Mutations in a minibinder against Pseudomonas phosphopantetheine-binding protein

The target is a phosphopantetheine-binding protein from Pseudomonas.

Target sequence: MSLESDIQELFIAKLGSAITSKTALTDRLTDIVSLTEIIKSIENKFDVVLSDDMVAQAKTVGSLVTMVEIERDSLGRSGPRQMDY

Starting binder sequence: NERRRRRRRLKISLRSLKRILYIALGWLRQIKDKPDKTLKKTVKNLRSNLSDAYKEVKKEADDDDDEDEVEEVEELLEKVEDLIEEILESQ

Backbone model:
């Protein structure tokens, strides 16, 4: 499964209906409690930490996908302190 | 039936509400520059939902141990409410 598809499925499972990578997060602002739960699910599923600042700046579902990709890449490149493989 | 109703709104901790408010503030900042005819309704619903969540959380957070975090949550809620009012005035 692609990262994008996995994240989209988390949104669809929680919010239903037509969620795509282009869906603006602010279109679902009234669902912010559920959206925050989805963010926790993303962090758990992909073993990343999404800071509150990063999430607060995200514009679309696709923005969250990109942020997860960046955090995963950052963990692999920034260094030895986590993951220890 | 009553089990399903009781499970609809999970208990929200002070820490979770703080995260929710911080994120909401950022997302509200994003939309203040984007005119949208549903925005007024959206921010009014958000205000109501956050107010209800805050009342529920504060009712259960009476101990001295939570006082600092309650204050932080109240500060964030005030900022969110101020921004919502700004958006409503601009629409």
């Amino acid at each position: 499964m692609s990262l994008e598809s996995d994240i989209q499925e988390l949104f669809i499972a929680k919010l239903g209906s037509a969620i795509t990578s282009k869906t603006a997060l602010t279109d679902r602002l009234t669902d912010i409690v559920s959206l925050t739960e989805i963010i926790k699910s993303i962090e758990n599923k992909f073993d990343v930490v999404l800071s509150d600042d990063m999430v607060a700046q995200a514009k679309t579902v696709g923005s969250l996908v990109t942020m997860v990709e960046i955090e995963r890449d950052s963990l692999g490149r920034s260094g030895p302190r986590q993951m220890d493989y | 039936n009553e089990r399903r109703r009781r499970r609809r709104r999970l208990k929200i901790s002070l820490r979770s509400l703080k995260r929710i408010l911080y994120i909401a503030l950022g997302w509200l900042r994003q939309i203040k520059d984007k005119p949208d005819k549903t925005l007024k309704k959206t921010v009014k619903n958000l205000r109501s939902n956050l107010s209800d969540a805050y009342k529920e959380v504060k009712k259960e957070a009476d101990d001295d141990d939570d006082e600092d975090e309650v204050e932080e949550v109240e500060e964030l809620l005030e900022k969110v409410e101020d921004l919502i009012e700004e958006i409503l005035e601009s629409q």

All structures and binding effects described here are computed predictions, not measurements.

In the first step, the Y22Q and A24E variant is predicted to be far less able to bind the target. Binder Tyr22 originally lies against target Asp52 and hydrogen-bonds to Asp53, while binder Ala24 grazes target Ile32. The variant has no reliable placement, perhaps because glutamate brings charge near a hydrophobic residue. The starting binder remains the working design.

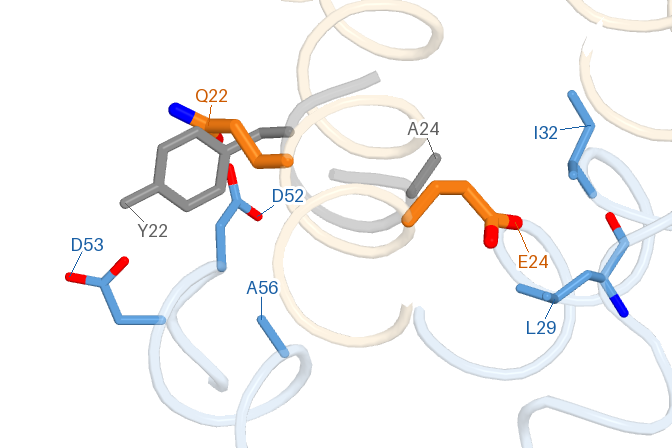
Y22Q and A24E near target Ile32, Asp52 and Asp53, with old side chains gray, new ones orange and target residues blue. Each close-up shows one of several predicted models, with close polar atoms joined by dashes; the text goes by what most predictions agree on, which may be fewer bonds.

Consider L10K, R19E, L28K and L50M, which together greatly worsen predicted binding. No dependable complex emerges. Binder Arg19 normally forms salt bridges with target Glu43 and Asp52, so reversing its charge plausibly causes repulsion, though the other mutations may contribute.

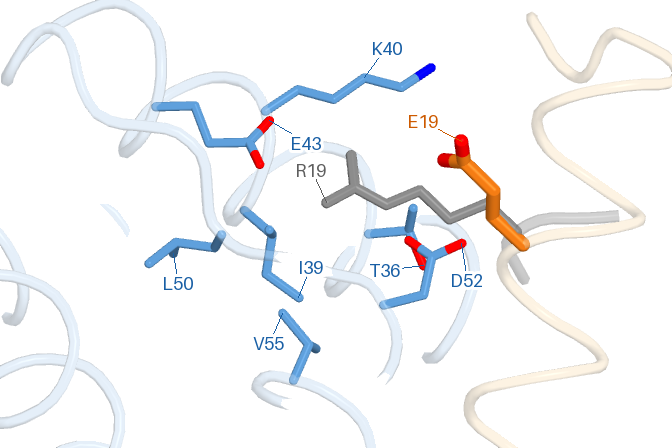
R19E, overlaid on the earlier pose, near target Glu43, Leu50 and Asp52.

For I23F with A24Y, modelled binding worsens sharply. Binder Ile23 rests on target Ile32 and Val55, with binder Ala24 alongside. Two aromatic rings may be too bulky here, but the variant's position is too uncertain to confirm that.

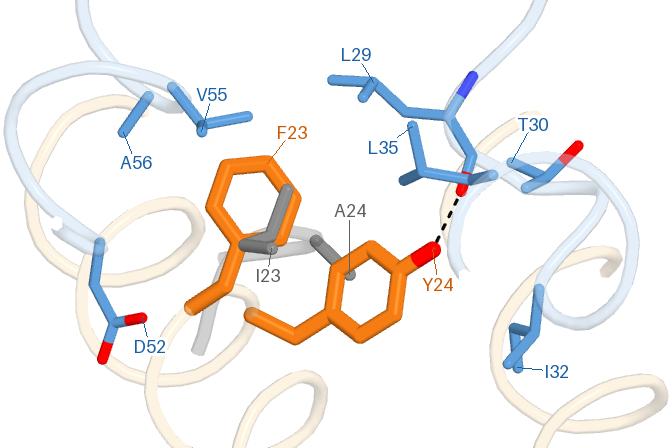
I23F and A24Y near target Ile32, Leu35 and Val55.

Following R19K and L50M, the binder is expected to bind less tightly. Its Lys19 keeps the salt bridge to target Asp52 but loses the one to Glu43 and a hydrogen bond to the target's Leu50 backbone. Binder Met50 only brushes the target. Lysine probably cannot span as many partners as arginine's broad guanidinium group.

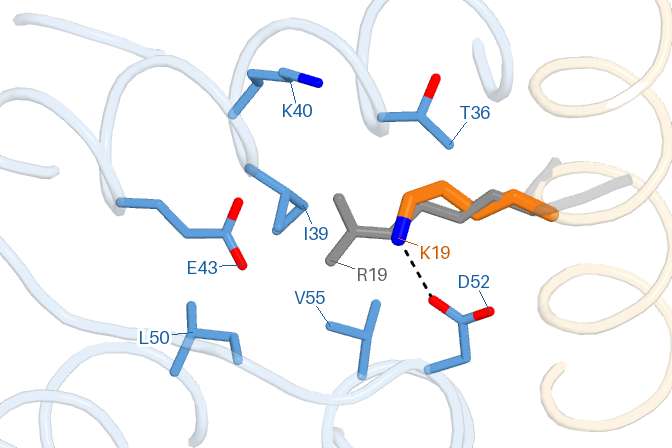
R19K near target Glu43, Leu50 and Asp52.

T42D with N49I seems to enhance predicted affinity, and both enter the working design. On the binder's second helix, Asp42 still touches target Thr30 but no longer Leu29. Binder Ile49 packs against that same threonine, replacing a hydrogen bond to its backbone. Nonpolar packing may suit this spot, although the contacts do not clearly explain the gain.

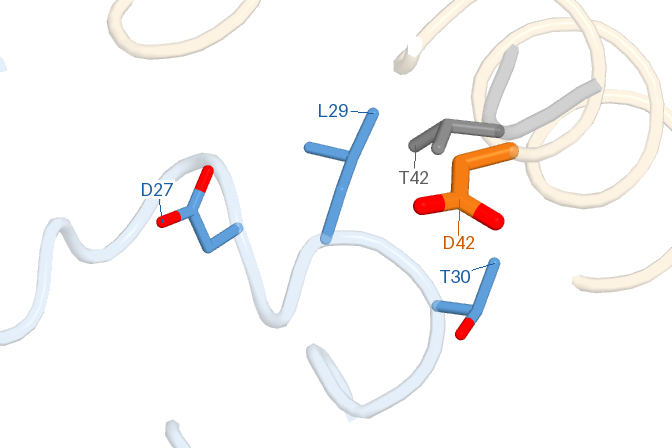
T42D near target Asp27, Leu29 and Thr30.

Modelling places L25K with W27N far below the working design. Binder Leu25 has no lasting contact, whereas its Trp27 covers target Leu25, Thr26, Leu29, Ile32, Leu35 and Ala56. A small polar asparagine probably suits this largely hydrophobic patch poorly, and the variant finds no convincing fit.

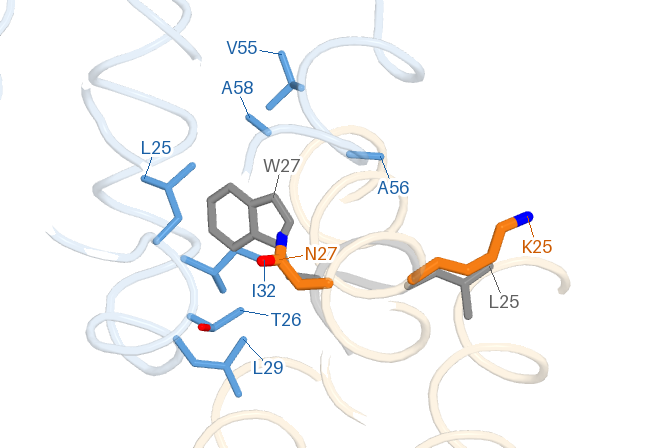
W27N and L25K, overlaid on the earlier pose, near target Leu25, Leu29 and Ile32.

The I23L and D42N variant is predicted to be less able to bind. Binder Leu23 keeps target Val55 and adds Ala56, while binder Asn42 stays against target Thr30. These contacts leave the decline unexplained, and neither mutation can be singled out.

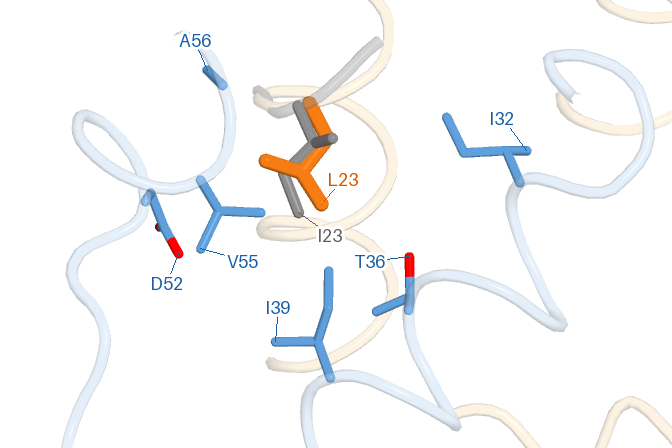
I23L near target Ile32, Val55 and Ala56.

Take I20L with Q30A, which makes computed binding much worse. Beforehand, binder Ile20 sits against target Ile32, Val33 and Thr36, and binder Gln30 hydrogen-bonds to the backbone of target Ala56 and Ala58. Alanine's side chain cannot make those bonds, and leucine branches differently from isoleucine. Either could explain why no reliable complex forms.

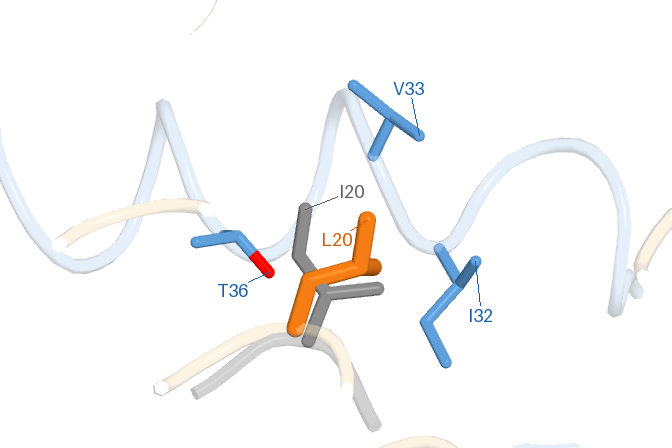
I20L near target Ile32, Val33 and Thr36.

For R19K with Y22N, predicted binding holds, and the working design is unchanged. Binder Lys19 again bridges to target Asp52 without Glu43. Binder Asn22 hydrogen-bonds to target Asp52 in place of Asp53, and binder Ser16 gains a bond to target Lys40. These new bonds may offset the loss of arginine.

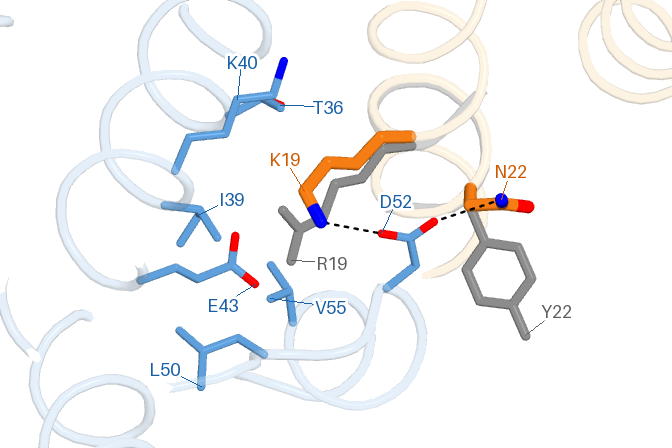
R19K and Y22N near target Lys40, Glu43 and Asp52.

After Y22F and I49F, the binder is expected to hold the target less tightly. Its Phe22 retains tyrosine's packing but lacks the hydroxyl that bonds to target Asp53. At binder position 49, contact moves from target Thr30 to Val33. Either difference could be responsible.

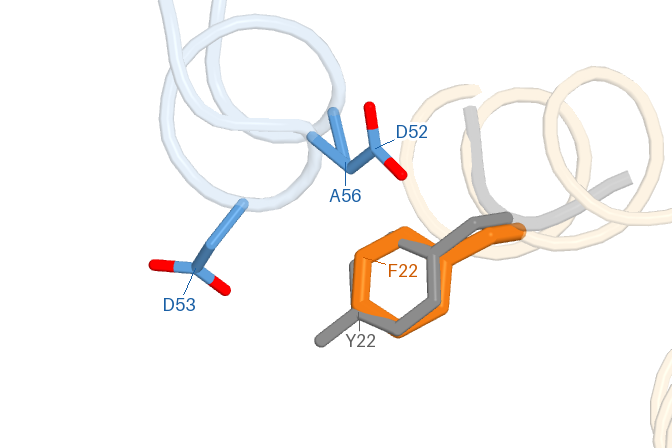
Y22F near target Asp52, Asp53 and Ala56.

W27S with L46F seems to diminish modelled affinity greatly, leaving no trustworthy pose. Serine removes the binder's large nonpolar surface at position 27, a likely cost that echoes the asparagine variant. Phenylalanine may also crowd target Leu29, on which binder Leu46 rests.

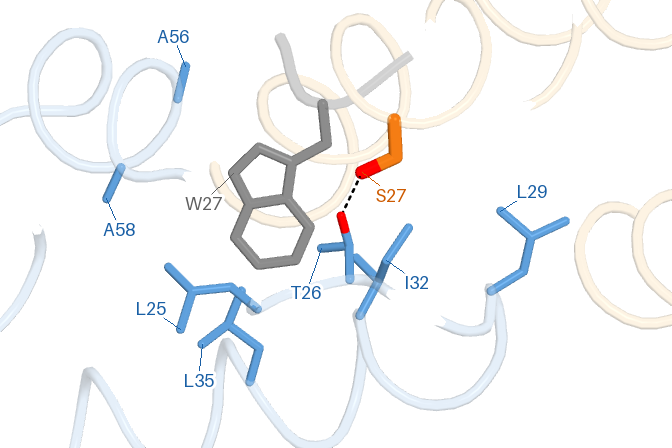
W27S near target Leu25, Leu29, Ile32 and Leu35.

Prediction puts L39I with L50N far below the working design. Both second-helix positions lose touch with the target: binder residue 39 with target Thr26, and binder residue 50 with target Ile32. Such modest contacts hardly explain so large a drop, so these leucines may also support the binder's own fold.

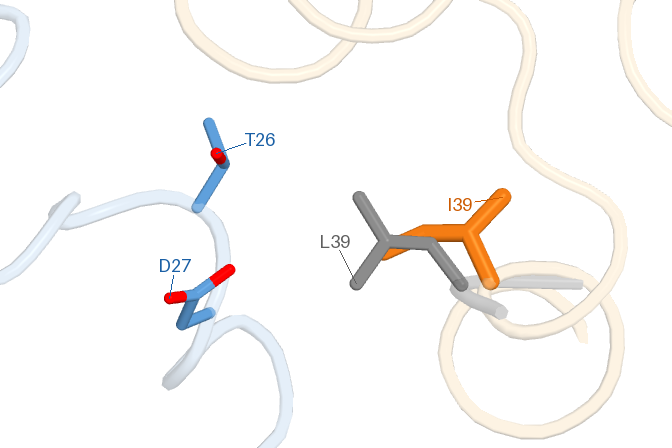
L39I near target Thr26 and Asp27.

The N45R and I49L variant is computed to be less able to bind. Binder Arg45 settles against target Thr30, but binder Leu49 leaves it for target Val33, which binder Ile12 no longer touches. Phenylalanine at position 49 makes the same shift, suggesting that isoleucine's shape helps it stay on the threonine.

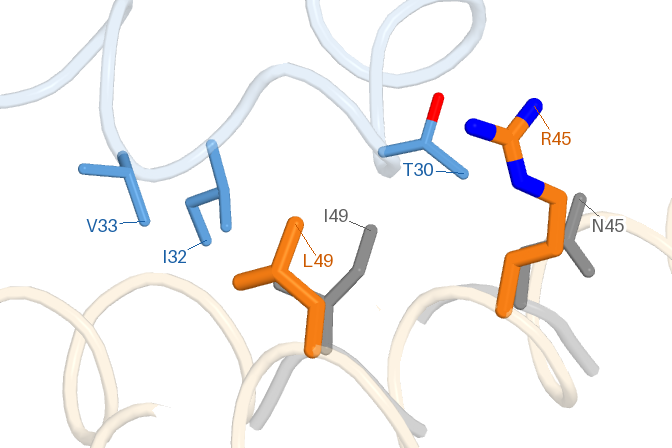
I49L and N45R near target Thr30, Ile32 and Val33.

Consider R8F, I20A, W27L and N45E, which improve predicted binding and are all carried forward. Binder Leu27 covers less than tryptophan but keeps target Leu25, Thr26 and Leu29. The binder's Ala20 makes only light contact, its Glu45 packs against target Thr30, and its Phe8 has no stable partner.

Binder Ile23 also gains target Ile32 and Thr36, while binder Gln30 loses its bond to target Ala56. Smaller side chains at 20 and 27 may let the first helix settle differently, though no single mutation can take the credit.

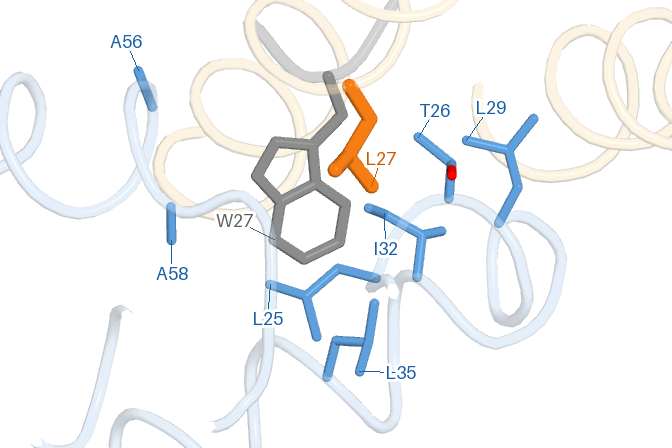
W27L near target Leu25, Thr26 and Leu29.

For I23Y with L50I, computed binding falls steeply. Binder Tyr23 still meets target Ile32, Ile39 and Val55, exchanging Thr36 for Leu35, while binder Ile50 loses a faint contact. A bulky ring with a polar hydroxyl may sit badly among these aliphatic residues, though position 50 could also matter.

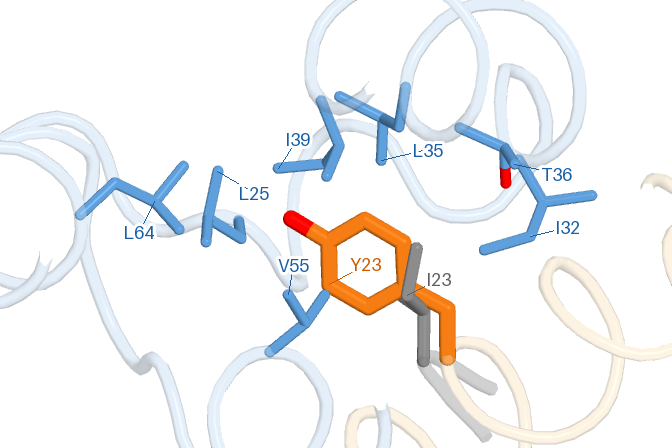
I23Y near target Ile32, Leu35, Ile39 and Val55.

Following Y22I and I23L, the binder is expected to bind more tightly, and both join the working design. Binder Ile22 adds target Ala56 to its contact with Asp52. Binder Leu23 keeps target Ile32 and Val55 and trades Thr36 and Ile39 for Leu35. Since I23L fares worse earlier alongside D42N, any benefit probably depends on its neighbours.

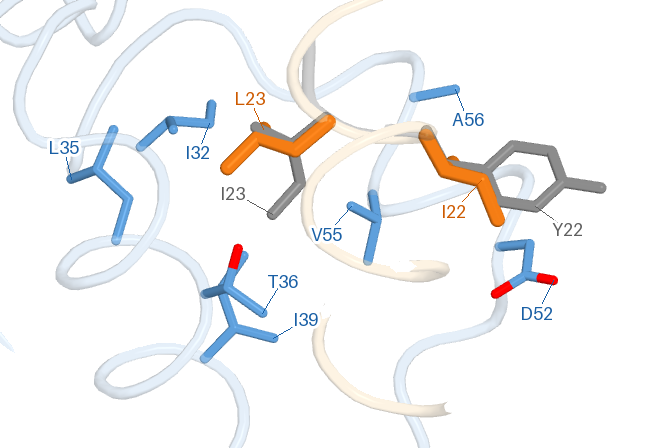
I23L and Y22I near target Ile32, Leu35, Val55 and Ala56.

S16D with K34R seems to leave predicted affinity intact, and neither is kept. Binder Asp16 gains a salt bridge to target Lys40, while binder loop residue 34 stays out of contact. The new charge pair may only repay the cost of shedding water.

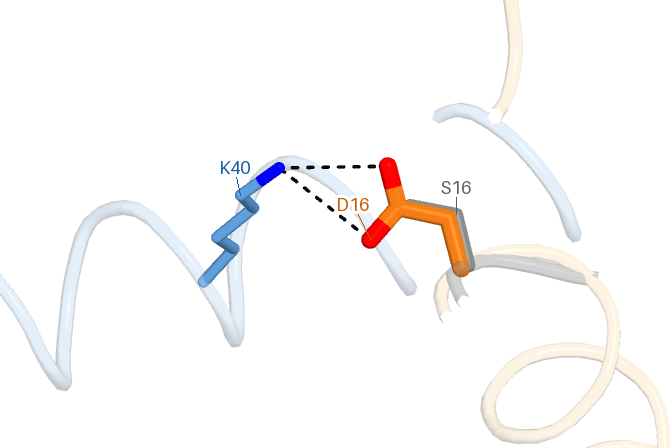
S16D near target Lys40.

Modelling places A20K with E45A about level with the working design, which stays as it is. Binder Lys20 reaches target Val33 as well as Thr36, but binder Ile12 loses that valine and binder Ala45 only skims target Thr30. The gains and losses may cancel.

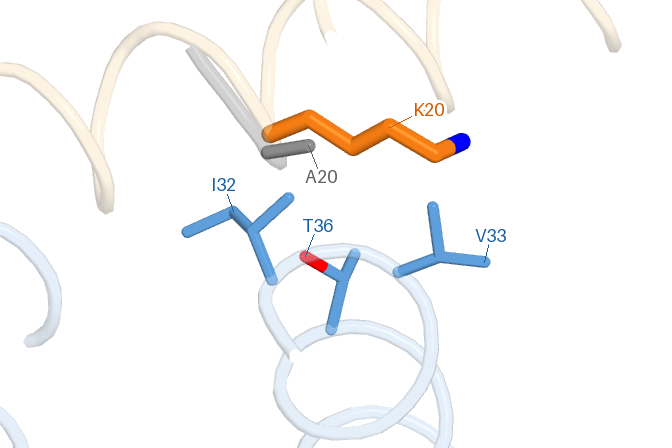
A20K near target Ile32, Val33 and Thr36.

The R3Q, I31L, D42S and E45Q variant is predicted to bind about as well as the working design and is not adopted. Binder Leu31 keeps target Thr26, binder Ser42 keeps target Leu29 but loses Thr30, and binder Gln45 stays on that threonine. Binder Gln3 makes no lasting contact. These positions appear fairly tolerant.

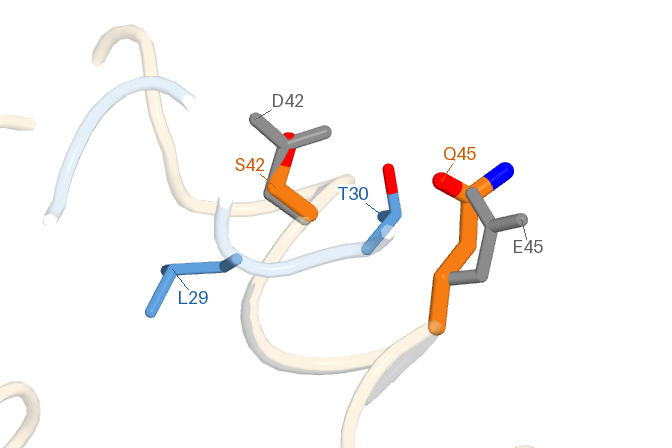
D42S and E45Q near target Leu29 and Thr30.

The best design overall carries R8F, I20A, Y22I, I23L, W27L, T42D, N45E and N49I. It is predicted to bind far better than the starting binder, with a confidently modelled interface.

Final binder sequence: NERRRRRFRLKISLRSLKRALILALGLLRQIKDKPDKTLKKDVKELRSILSDAYKEVKKEADDDDDEDEVEEVEELLEKVEDLIEEILESQ

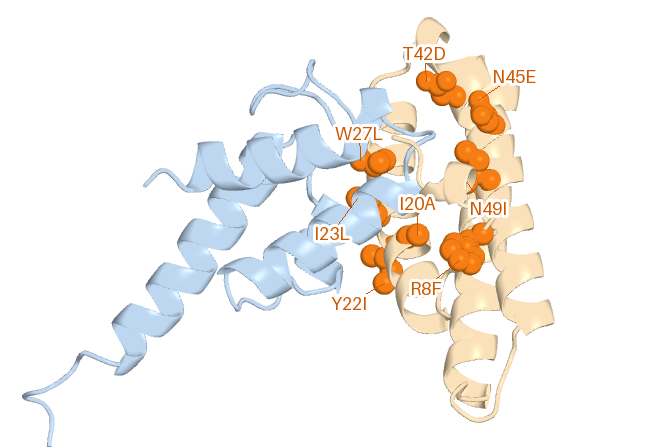
The final complex, with the target pale blue, the binder pale orange and side chains that differ from the start as orange spheres.

The predictions favor a binder whose first helix presents medium-sized aliphatic side chains: Leu23 against target Ile32, Leu35 and Val55, Leu27 against target Leu25, Thr26 and Leu29, and Ile22 against target Asp52 and Ala56. Alanine suffices at binder position 20. Polar contacts flank this core, with binder Arg19 bridging target Glu43 and Asp52 and binder Gln30 bonding to the target's Ala58 backbone. On the second helix, the favored arrangement has Leu46 on target Leu29 and Ile32 and Ile49 on target Thr30, with more freedom at binder positions 42 and 45.

The predictions disfavor variants with an acid at binder position 19, aromatics at 23, large side chains at 24, small polar ones at 27, or a replacement for binder Leu50. Every step combines mutations, so these preferences are inferences from the combinations tried.